# Minibinder variants against the MRH domain of Autophagy-related protein 27

The target was the MRH domain of Autophagy-related protein 27 from Meyerozyma guilliermondii.

Target sequence: LDCSAKDLDSYNFALLQGTHAVESVKDTPPSTTKTTWYFGICESVSSKKAPACPKNVDICGVTEVKVDKDYIVTQVVGFNSNLEKKYTPVESKNENGIKISYKGANWGSSLVNAEVYYICAEDKDGDDTFTVESWDDEMLFAQVKSKAACVT

Starting binder sequence: GELKAVTLDAEKNEDGEYVPTEVLKQEVPEEVLEEAKELTKELAEEMDRLGIRKEAYYERTLPSGVEAHVLLNPSKLNPNLIRAVVIIRL

Predicted starting complex, target first:
């Protein structure tokens, strides 16, 4: 994610600089499916941390299916850093921040989309919280709670 | 016993037949790949005939004797598309 974007001028996204990873697991009887979502903030997703991901992506999802003891990669979704992004302020009674929306990442014959909510949260420990609210193979809904999303 | 995956998009053509194409390529014998494609076509057409539009799981033995685990996931956005993950052990 380009942290020099004008839409981010009111926030302090430099505090989130780095590549962050969040796992989500789905029961797919008789096995499990695991998707690891990588977020590159003020940088592209790191190839060292996410070797299965393409270069120059803001977000990458790597899906694996467990068969016996082994995991095998079955899907890689990359939101290219050059994709058009929509920035929408989040202003509600209890939440402030910014939503970043991605449209039209390709995976096979499908287009996939993402919405990432960056929510202002001040924590004494300084920990940022990345969560995947849902992923249905076509739409990523994610949330980041961080003081980086507080208006400065 | 090395584990391989073949990710396929089975898209319905103008004649109503599902045509599987590779999305994620793995190194597998051509015979096994073609058997996985044919199995995927058969399962996608059966799901379509039965009106099944939810994720489904199948186990089959391919003609070559290779065991296959097939996960089919119909697209919510494209009613003519069923995505398949075919997992095999060589």
């Amino acid at each position: 994610l380009d942290c020099s974007a004008k839409d981010l001028d009111s926030y302090n996204f430099a505090l989130l600089q780095g590549t962050h990873a969040v796992e989500s697991v789905k029961d797919t009887p008789p096995s499990t499916t695991k998707t690891t979502w990588y977020f590159g903030i003020c940088e592209s997703v790191s190839s060292k941390k996410a070797p299965a991901c393409p270069k120059n992506v803001d977000i990458c999802g790597v899906t694996e299916v467990k068969v016996d003891k082994d995991y095998i990669v079955t899907q890689v979704v990359g939101f290219n850093s050059n994709l058009e992004k929509k920035y929408t302020p989040v202003e509600s009674k209890n939440e402030n921040g910014i939503k970043i929306s991605y449209k039209g990442a390709n995976w096979g014959s499908s287009l996939v989309n993402a919405e990432v909510y960056y929510i202002c949260a001040e924590d004494k420990d300084g920990d940022d919280t990345f969560t995947v609210e849902s992923w249905d193979d076509e739409m990523l809904f994610a949330q980041v709670k961080s003081k980086a999303a507080c208006v400065t | 016993g090395e584990l391989k995956a073949v990710t396929l998009d089975a898209e319905k053509n103008e004649d109503g037949e599902y045509v599987p194409t590779e999305v994620l390529k793995q190194e597998v014998p051509e015979e096994v790949l073609e058997e996985a494609k044919e199995l995927t076509k058969e399962l996608a057409e059966e799901m379509d005939r039965l009106g099944i539009r939810k994720e489904a799981y199948y186990e089959r033995t391919l003609p070559s004797g290779v065991e296959a685990h097939v996960l089919l996931n119909p697209s919510k956005l494209n009613p003519n598309l069923i995505r398949a993950v075919v997992i095999i052990r060589l």

All structures and binding effects described here were predicted by computation, and none was measured.

## The binder's strands

The first variant changed binder Thr7 to Ile in strand 1, where the threonine hydrogen-bonded to the backbone of target Thr74. The edit was predicted to impair binding, so the starting design remained the baseline. The complex could not be modelled reliably, but loss of the hydroxyl was a plausible cause.

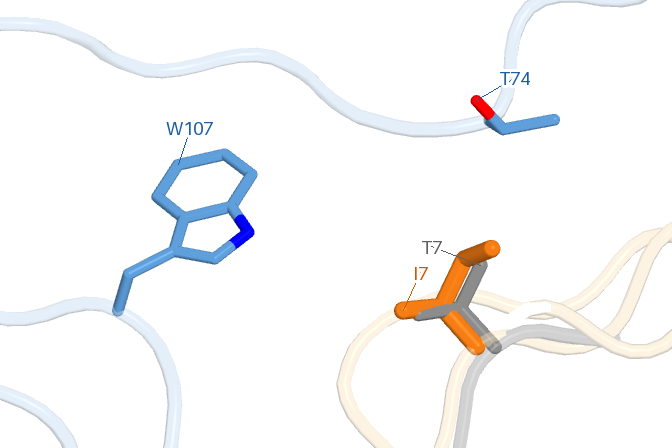
Thr7 to Ile, with the old side chain in gray, the new one in orange, and target Thr74 and Trp107 in blue. Each close-up shows one of several predicted models, with close polar atoms joined by dashes; the text goes by what most predictions agree on, which may be fewer bonds.

In strand 5, Leu81 to Asn replaced a side chain resting against target Ser109. Predicted binding hardly changed, and the edit was dropped. The asparagine hydrogen-bonded to target Ser109 and Ser110, a gain perhaps offset as binder Arg83 lost its bond to Ser110 and binder Leu3 and Leu24 lost some packing.

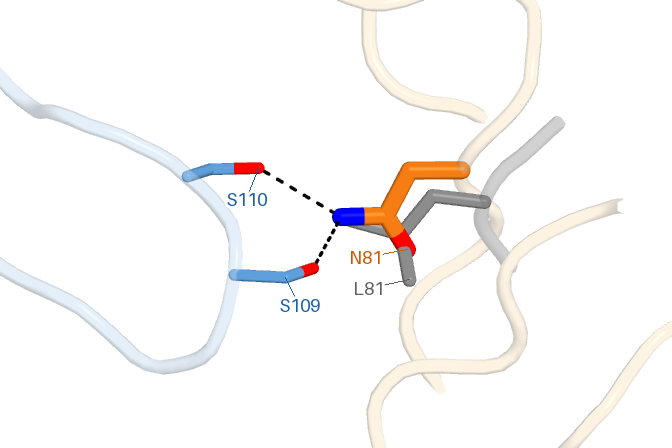
Leu81 to Asn beside target Ser109 and Ser110.

Leu71 to Trp altered a strand 4 residue that had no consistent contact with the target. This was predicted to improve binding greatly, and the variant became the baseline. The tryptophan lay against target Pro30, Ser31 and Val65 and hydrogen-bonded to the backbone of Thr28. Its large ring probably filled space that leucine could not reach, while also supplying an NH donor.

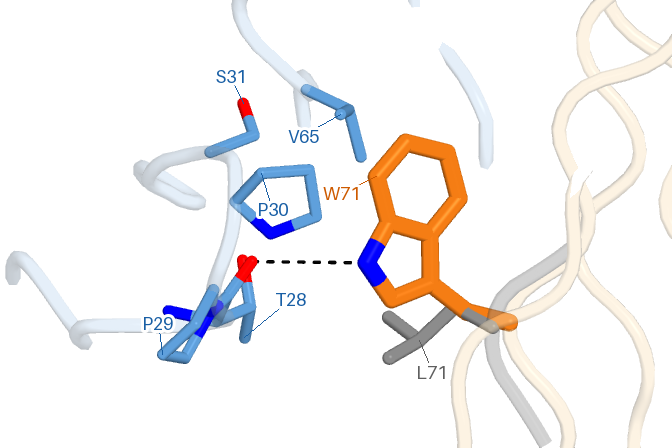
Leu71 to Trp with target Thr28, Pro29, Pro30, Ser31 and Val65.

Tyr57 to Phe removed the hydroxyl from a strand 3 ring that leaned on target Pro30. Binding was predicted to stay about the same, and tyrosine was retained. Phenylalanine kept the proline contact, suggesting that the ring mattered more than the hydroxyl.

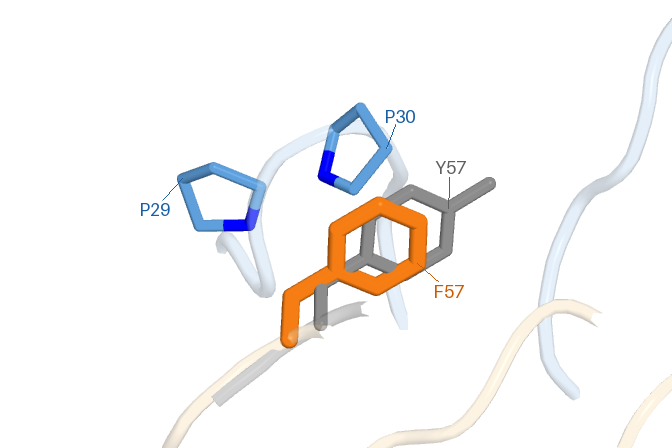
Tyr57 to Phe next to target Pro29 and Pro30.

On the same strand, Glu59 to Lys reversed the charge of a residue with no stable target contact. The predicted effect was negligible, and the baseline stood. Lysine found no partner on the target either, which likely explained the result.

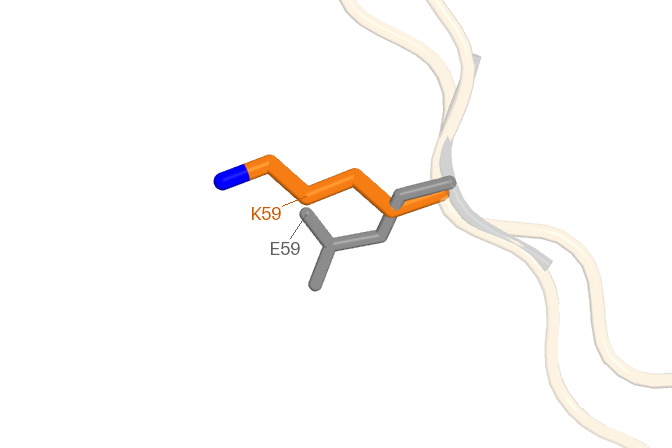
Glu59 to Lys, with no target residue near enough to show.

## The loop facing target Glu138

Binder Leu77 lay against target Glu138 and hydrogen-bonded to it through its own backbone. Changing Leu77 to Asn was predicted to improve binding, and the edit joined Trp71 in the baseline. The asparagine stayed against Glu138 and bonded to it through its side chain, although binder Asn73 lost a bond to target Asp137. An amide probably suited this acidic patch better than a hydrocarbon did.

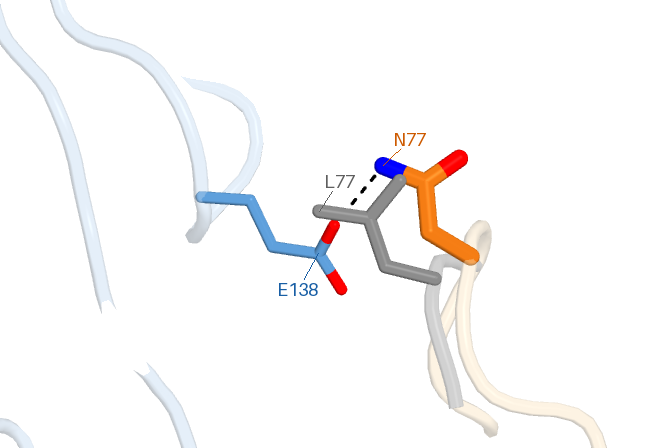
Leu77 to Asn alongside target Glu138.

## Around target Thr74 and Trp107, and the helix off the interface

Thr7 to Asn put a different polar group at the binder position that bonded to the backbone of target Thr74. It was predicted to impair binding severely and was discarded. Asparagine kept that bond and also touched target Trp107, so the contacts did not account for the loss.

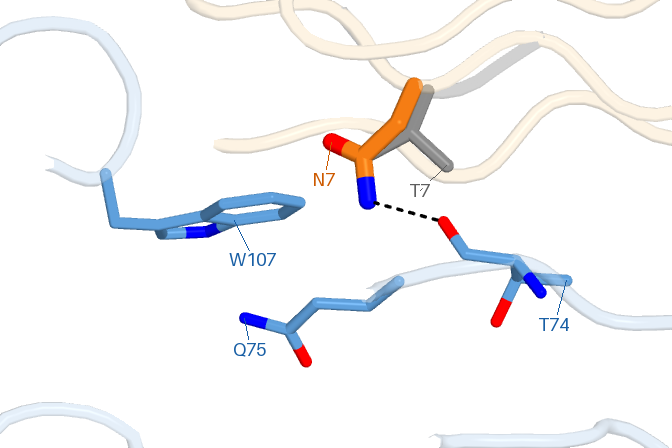
Thr7 to Asn with target Thr74, Gln75 and Trp107.

Thr7 to Ser removed a methyl group while keeping the hydroxyl that bonded to target Thr74. This edit was predicted to impair binding, and threonine stayed. The bond survived, but binder Ala5 no longer met Thr74. Together, the Ile, Asn and Ser variants suggested that the site needed both threonine's hydroxyl and its compact, branched shape, which also favors a strand.

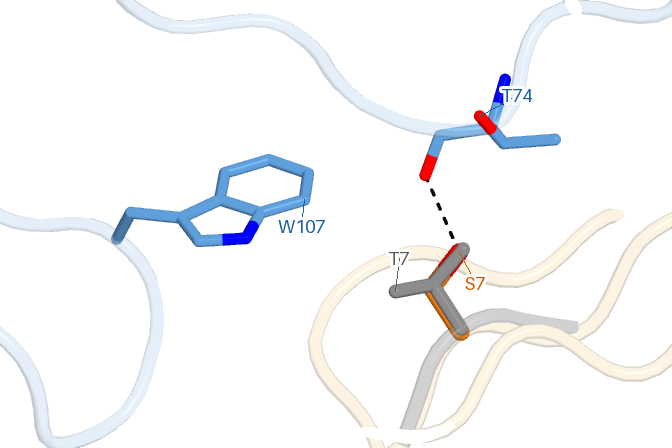
Thr7 to Ser near target Thr74 and Trp107.

In strand 5, binder Arg83 lay along target Trp107 and hydrogen-bonded to its backbone. The charge reversal Arg83 to Glu was predicted to impair binding and was not kept. Glutamate formed a different hydrogen bond to Trp107 but lost both the packing and the backbone bond, probably because it is shorter and cannot donate to a carbonyl.

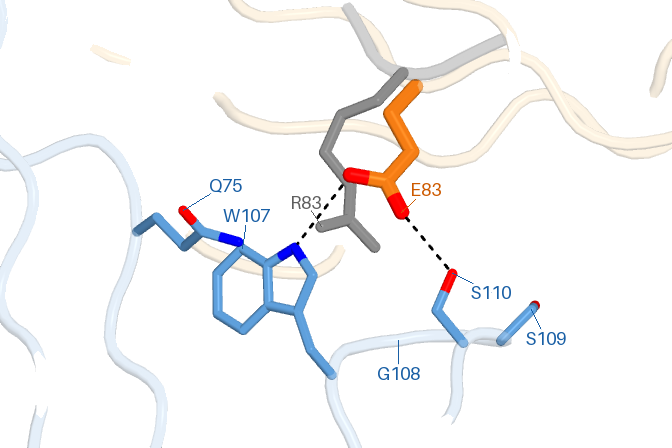
Arg83 to Glu among target Gln75, Trp107, Gly108, Ser109 and Ser110.

Leu33 to Tyr changed a helix 1 residue that made no lasting contact with the target. The edit was predicted to improve binding and was carried forward with Trp71 and Asn77. Tyrosine did not engage the target either. Elsewhere, binder Thr7 and Arg83 gained contacts with target Gln75, and the backbone of binder Lys76 bonded to target Glu138, while a bond to target Ser109 and packing on Gly108 were lost. The benefit was presumably indirect, perhaps a shift in how the sheet sat.

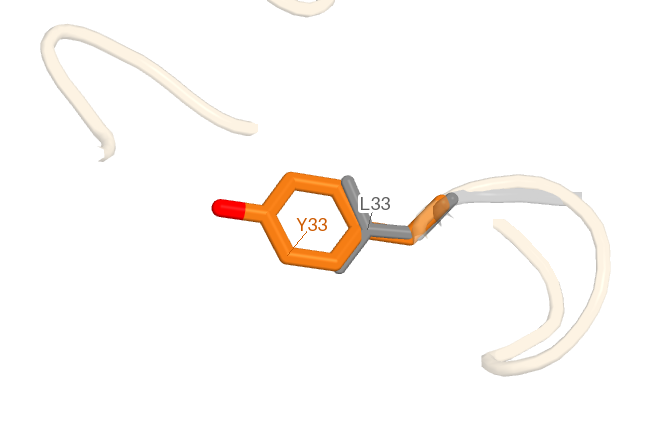
Leu33 to Tyr, with no target residue close enough to appear.

In strand 2, Leu24 to Tyr enlarged a side chain that touched target Thr74 and Gln75. Predicted binding was essentially unchanged, so leucine remained. The ring also reached target Val73 and Val76, but leucine may already have covered the useful surface.

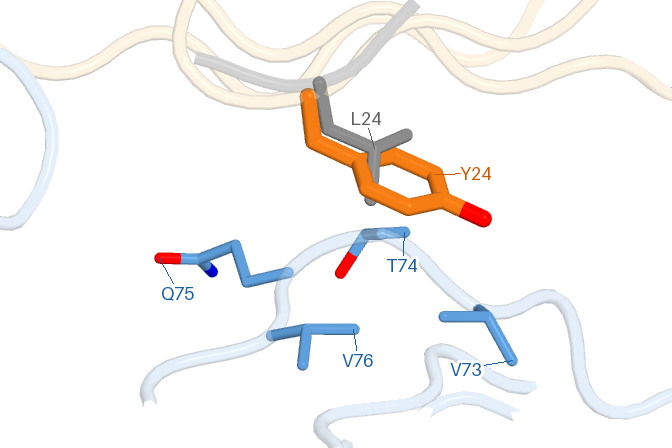
Leu24 to Tyr with target Val73, Thr74, Gln75 and Val76.

Arg83 to Leu replaced an arginine that now bonded to target Gln75 in addition to its contacts with Trp107. The change was predicted to impair binding sharply and was rejected. Leucine only grazed Trp107 and made no hydrogen bonds to the target, and binder Thr7, Asp9 and Ile87 each lost packing. As with glutamate, the likely problem was the loss of arginine's reach and donor groups.

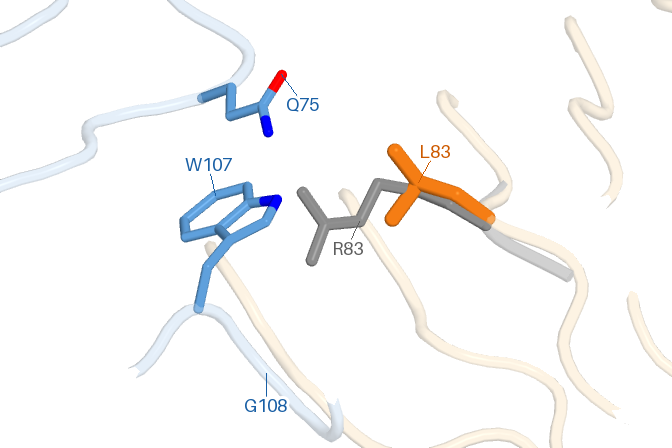
Arg83 to Leu beside target Gln75, Trp107 and Gly108.

## Target Val67 and the edges of the interface

Binder Arg89, in strand 5, formed a salt bridge with target Asp68. Arg89 to Tyr left predicted binding about level and was set aside. Tyrosine merely brushed target Val67, and binder Ile87 lost its packing on target Val65, Val67 and Thr74. Neither that packing nor the salt bridge appeared essential.

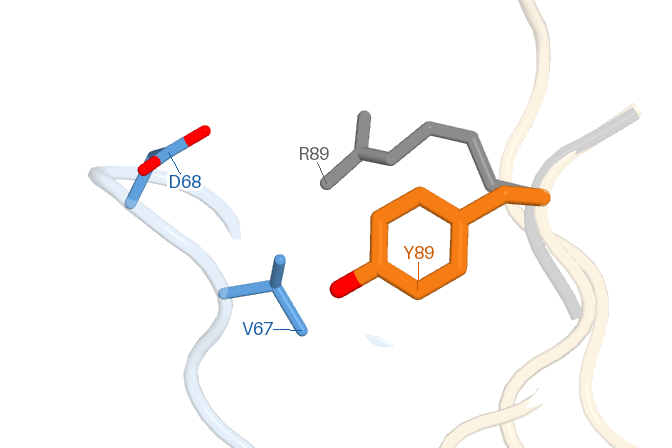
Arg89 to Tyr near target Val67 and Asp68.

Ile87 to Val shortened the strand 5 side chain that sat against target Val65, Val67 and Thr74. No clear change in binding was predicted, and the baseline kept isoleucine. Valine touched target Val67 and Ile72, and binder Ala5 and Gln26 replaced Leu3 against Ile72. This hydrophobic patch seemed to accept several packing arrangements.

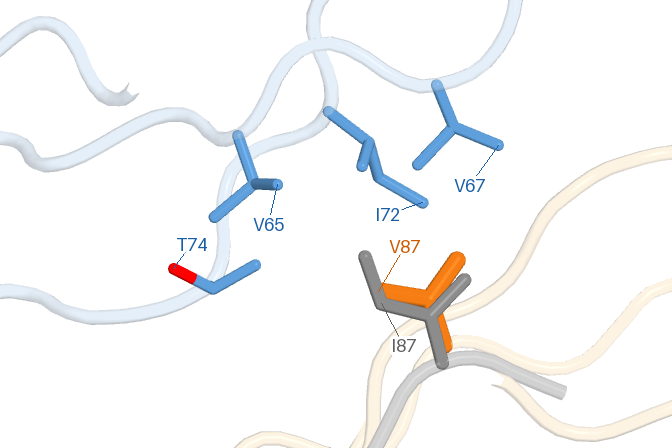
Ile87 to Val with target Val65, Val67, Ile72 and Thr74.

In strand 1, Glu11 to Lys reversed a charge that only skimmed target Ser109. The edit was predicted to be roughly neutral for binding and was not adopted. Lysine had no persistent target contact, so the position was probably too peripheral for its charge to matter.

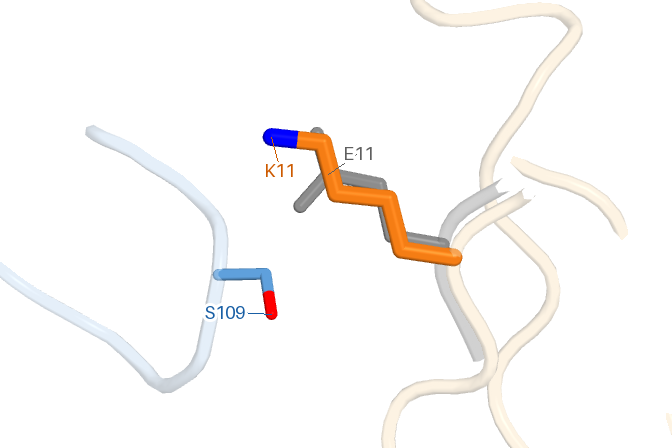
Glu11 to Lys near target Ser109.

Glu55 to Tyr changed a binder loop residue in faint contact with target Thr28. Predicted binding remained similar, and glutamate stayed. Tyrosine rested on target Thr28 and hydrogen-bonded to the backbone of Thr28 and Pro29. The cost of stripping water from these polar groups may have cancelled the gain.

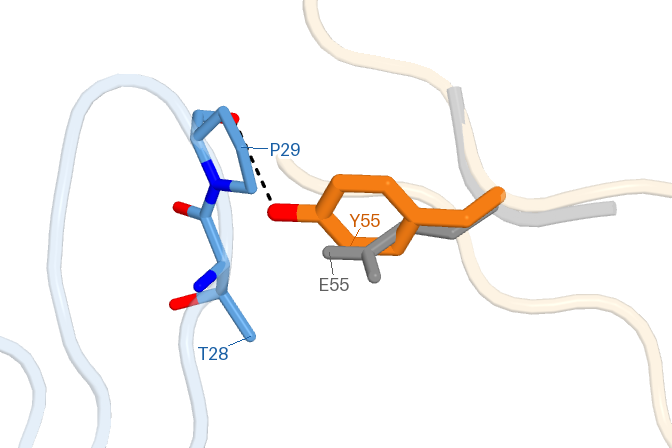
Glu55 to Tyr beside target Thr28 and Pro29.

## The interface as a whole

The best design carried Leu33 to Tyr, Leu71 to Trp and Leu77 to Asn. Its interface was modelled with confidence, and together the edits were predicted to improve binding greatly over the start.

Final binder sequence: GELKAVTLDAEKNEDGEYVPTEVLKQEVPEEVYEEAKELTKELAEEMDRLGIRKEAYYERTLPSGVEAHVWLNPSKNNPNLIRAVVIIRL

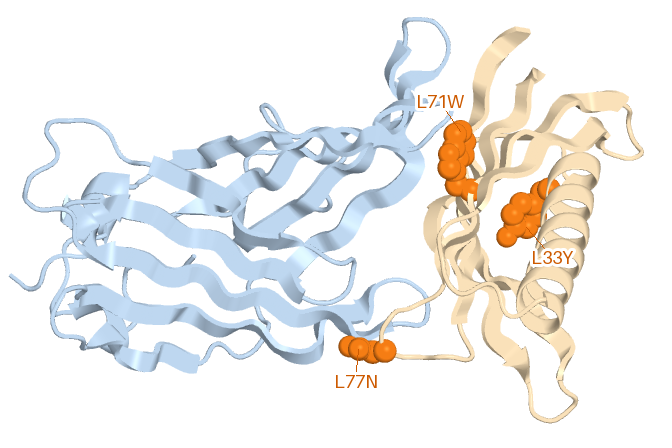
The final complex, with the target in pale blue, the binder in pale orange and the side chains that differ from the start as orange spheres.

The predictions favored a binder that combined close packing with hydrogen bonds to the target's backbone. This meant a large aromatic donor, Trp, at position 71 against target Thr28 and Pro30, a small branched hydroxyl, Thr, at 7 against target Thr74, and a long donor, Arg, at 83 along target Trp107. They also favored Asn over Leu at 77, beside target Glu138, and Tyr over Leu at 33, off the interface.

The substitutions to avoid, by these predictions, were Ile, Asn or Ser at binder position 7 and Glu or Leu at 83. Binder positions 11, 24, 55, 57, 59, 81, 87 and 89 tolerated the edits tried, and added contacts there did not translate into stronger predicted binding.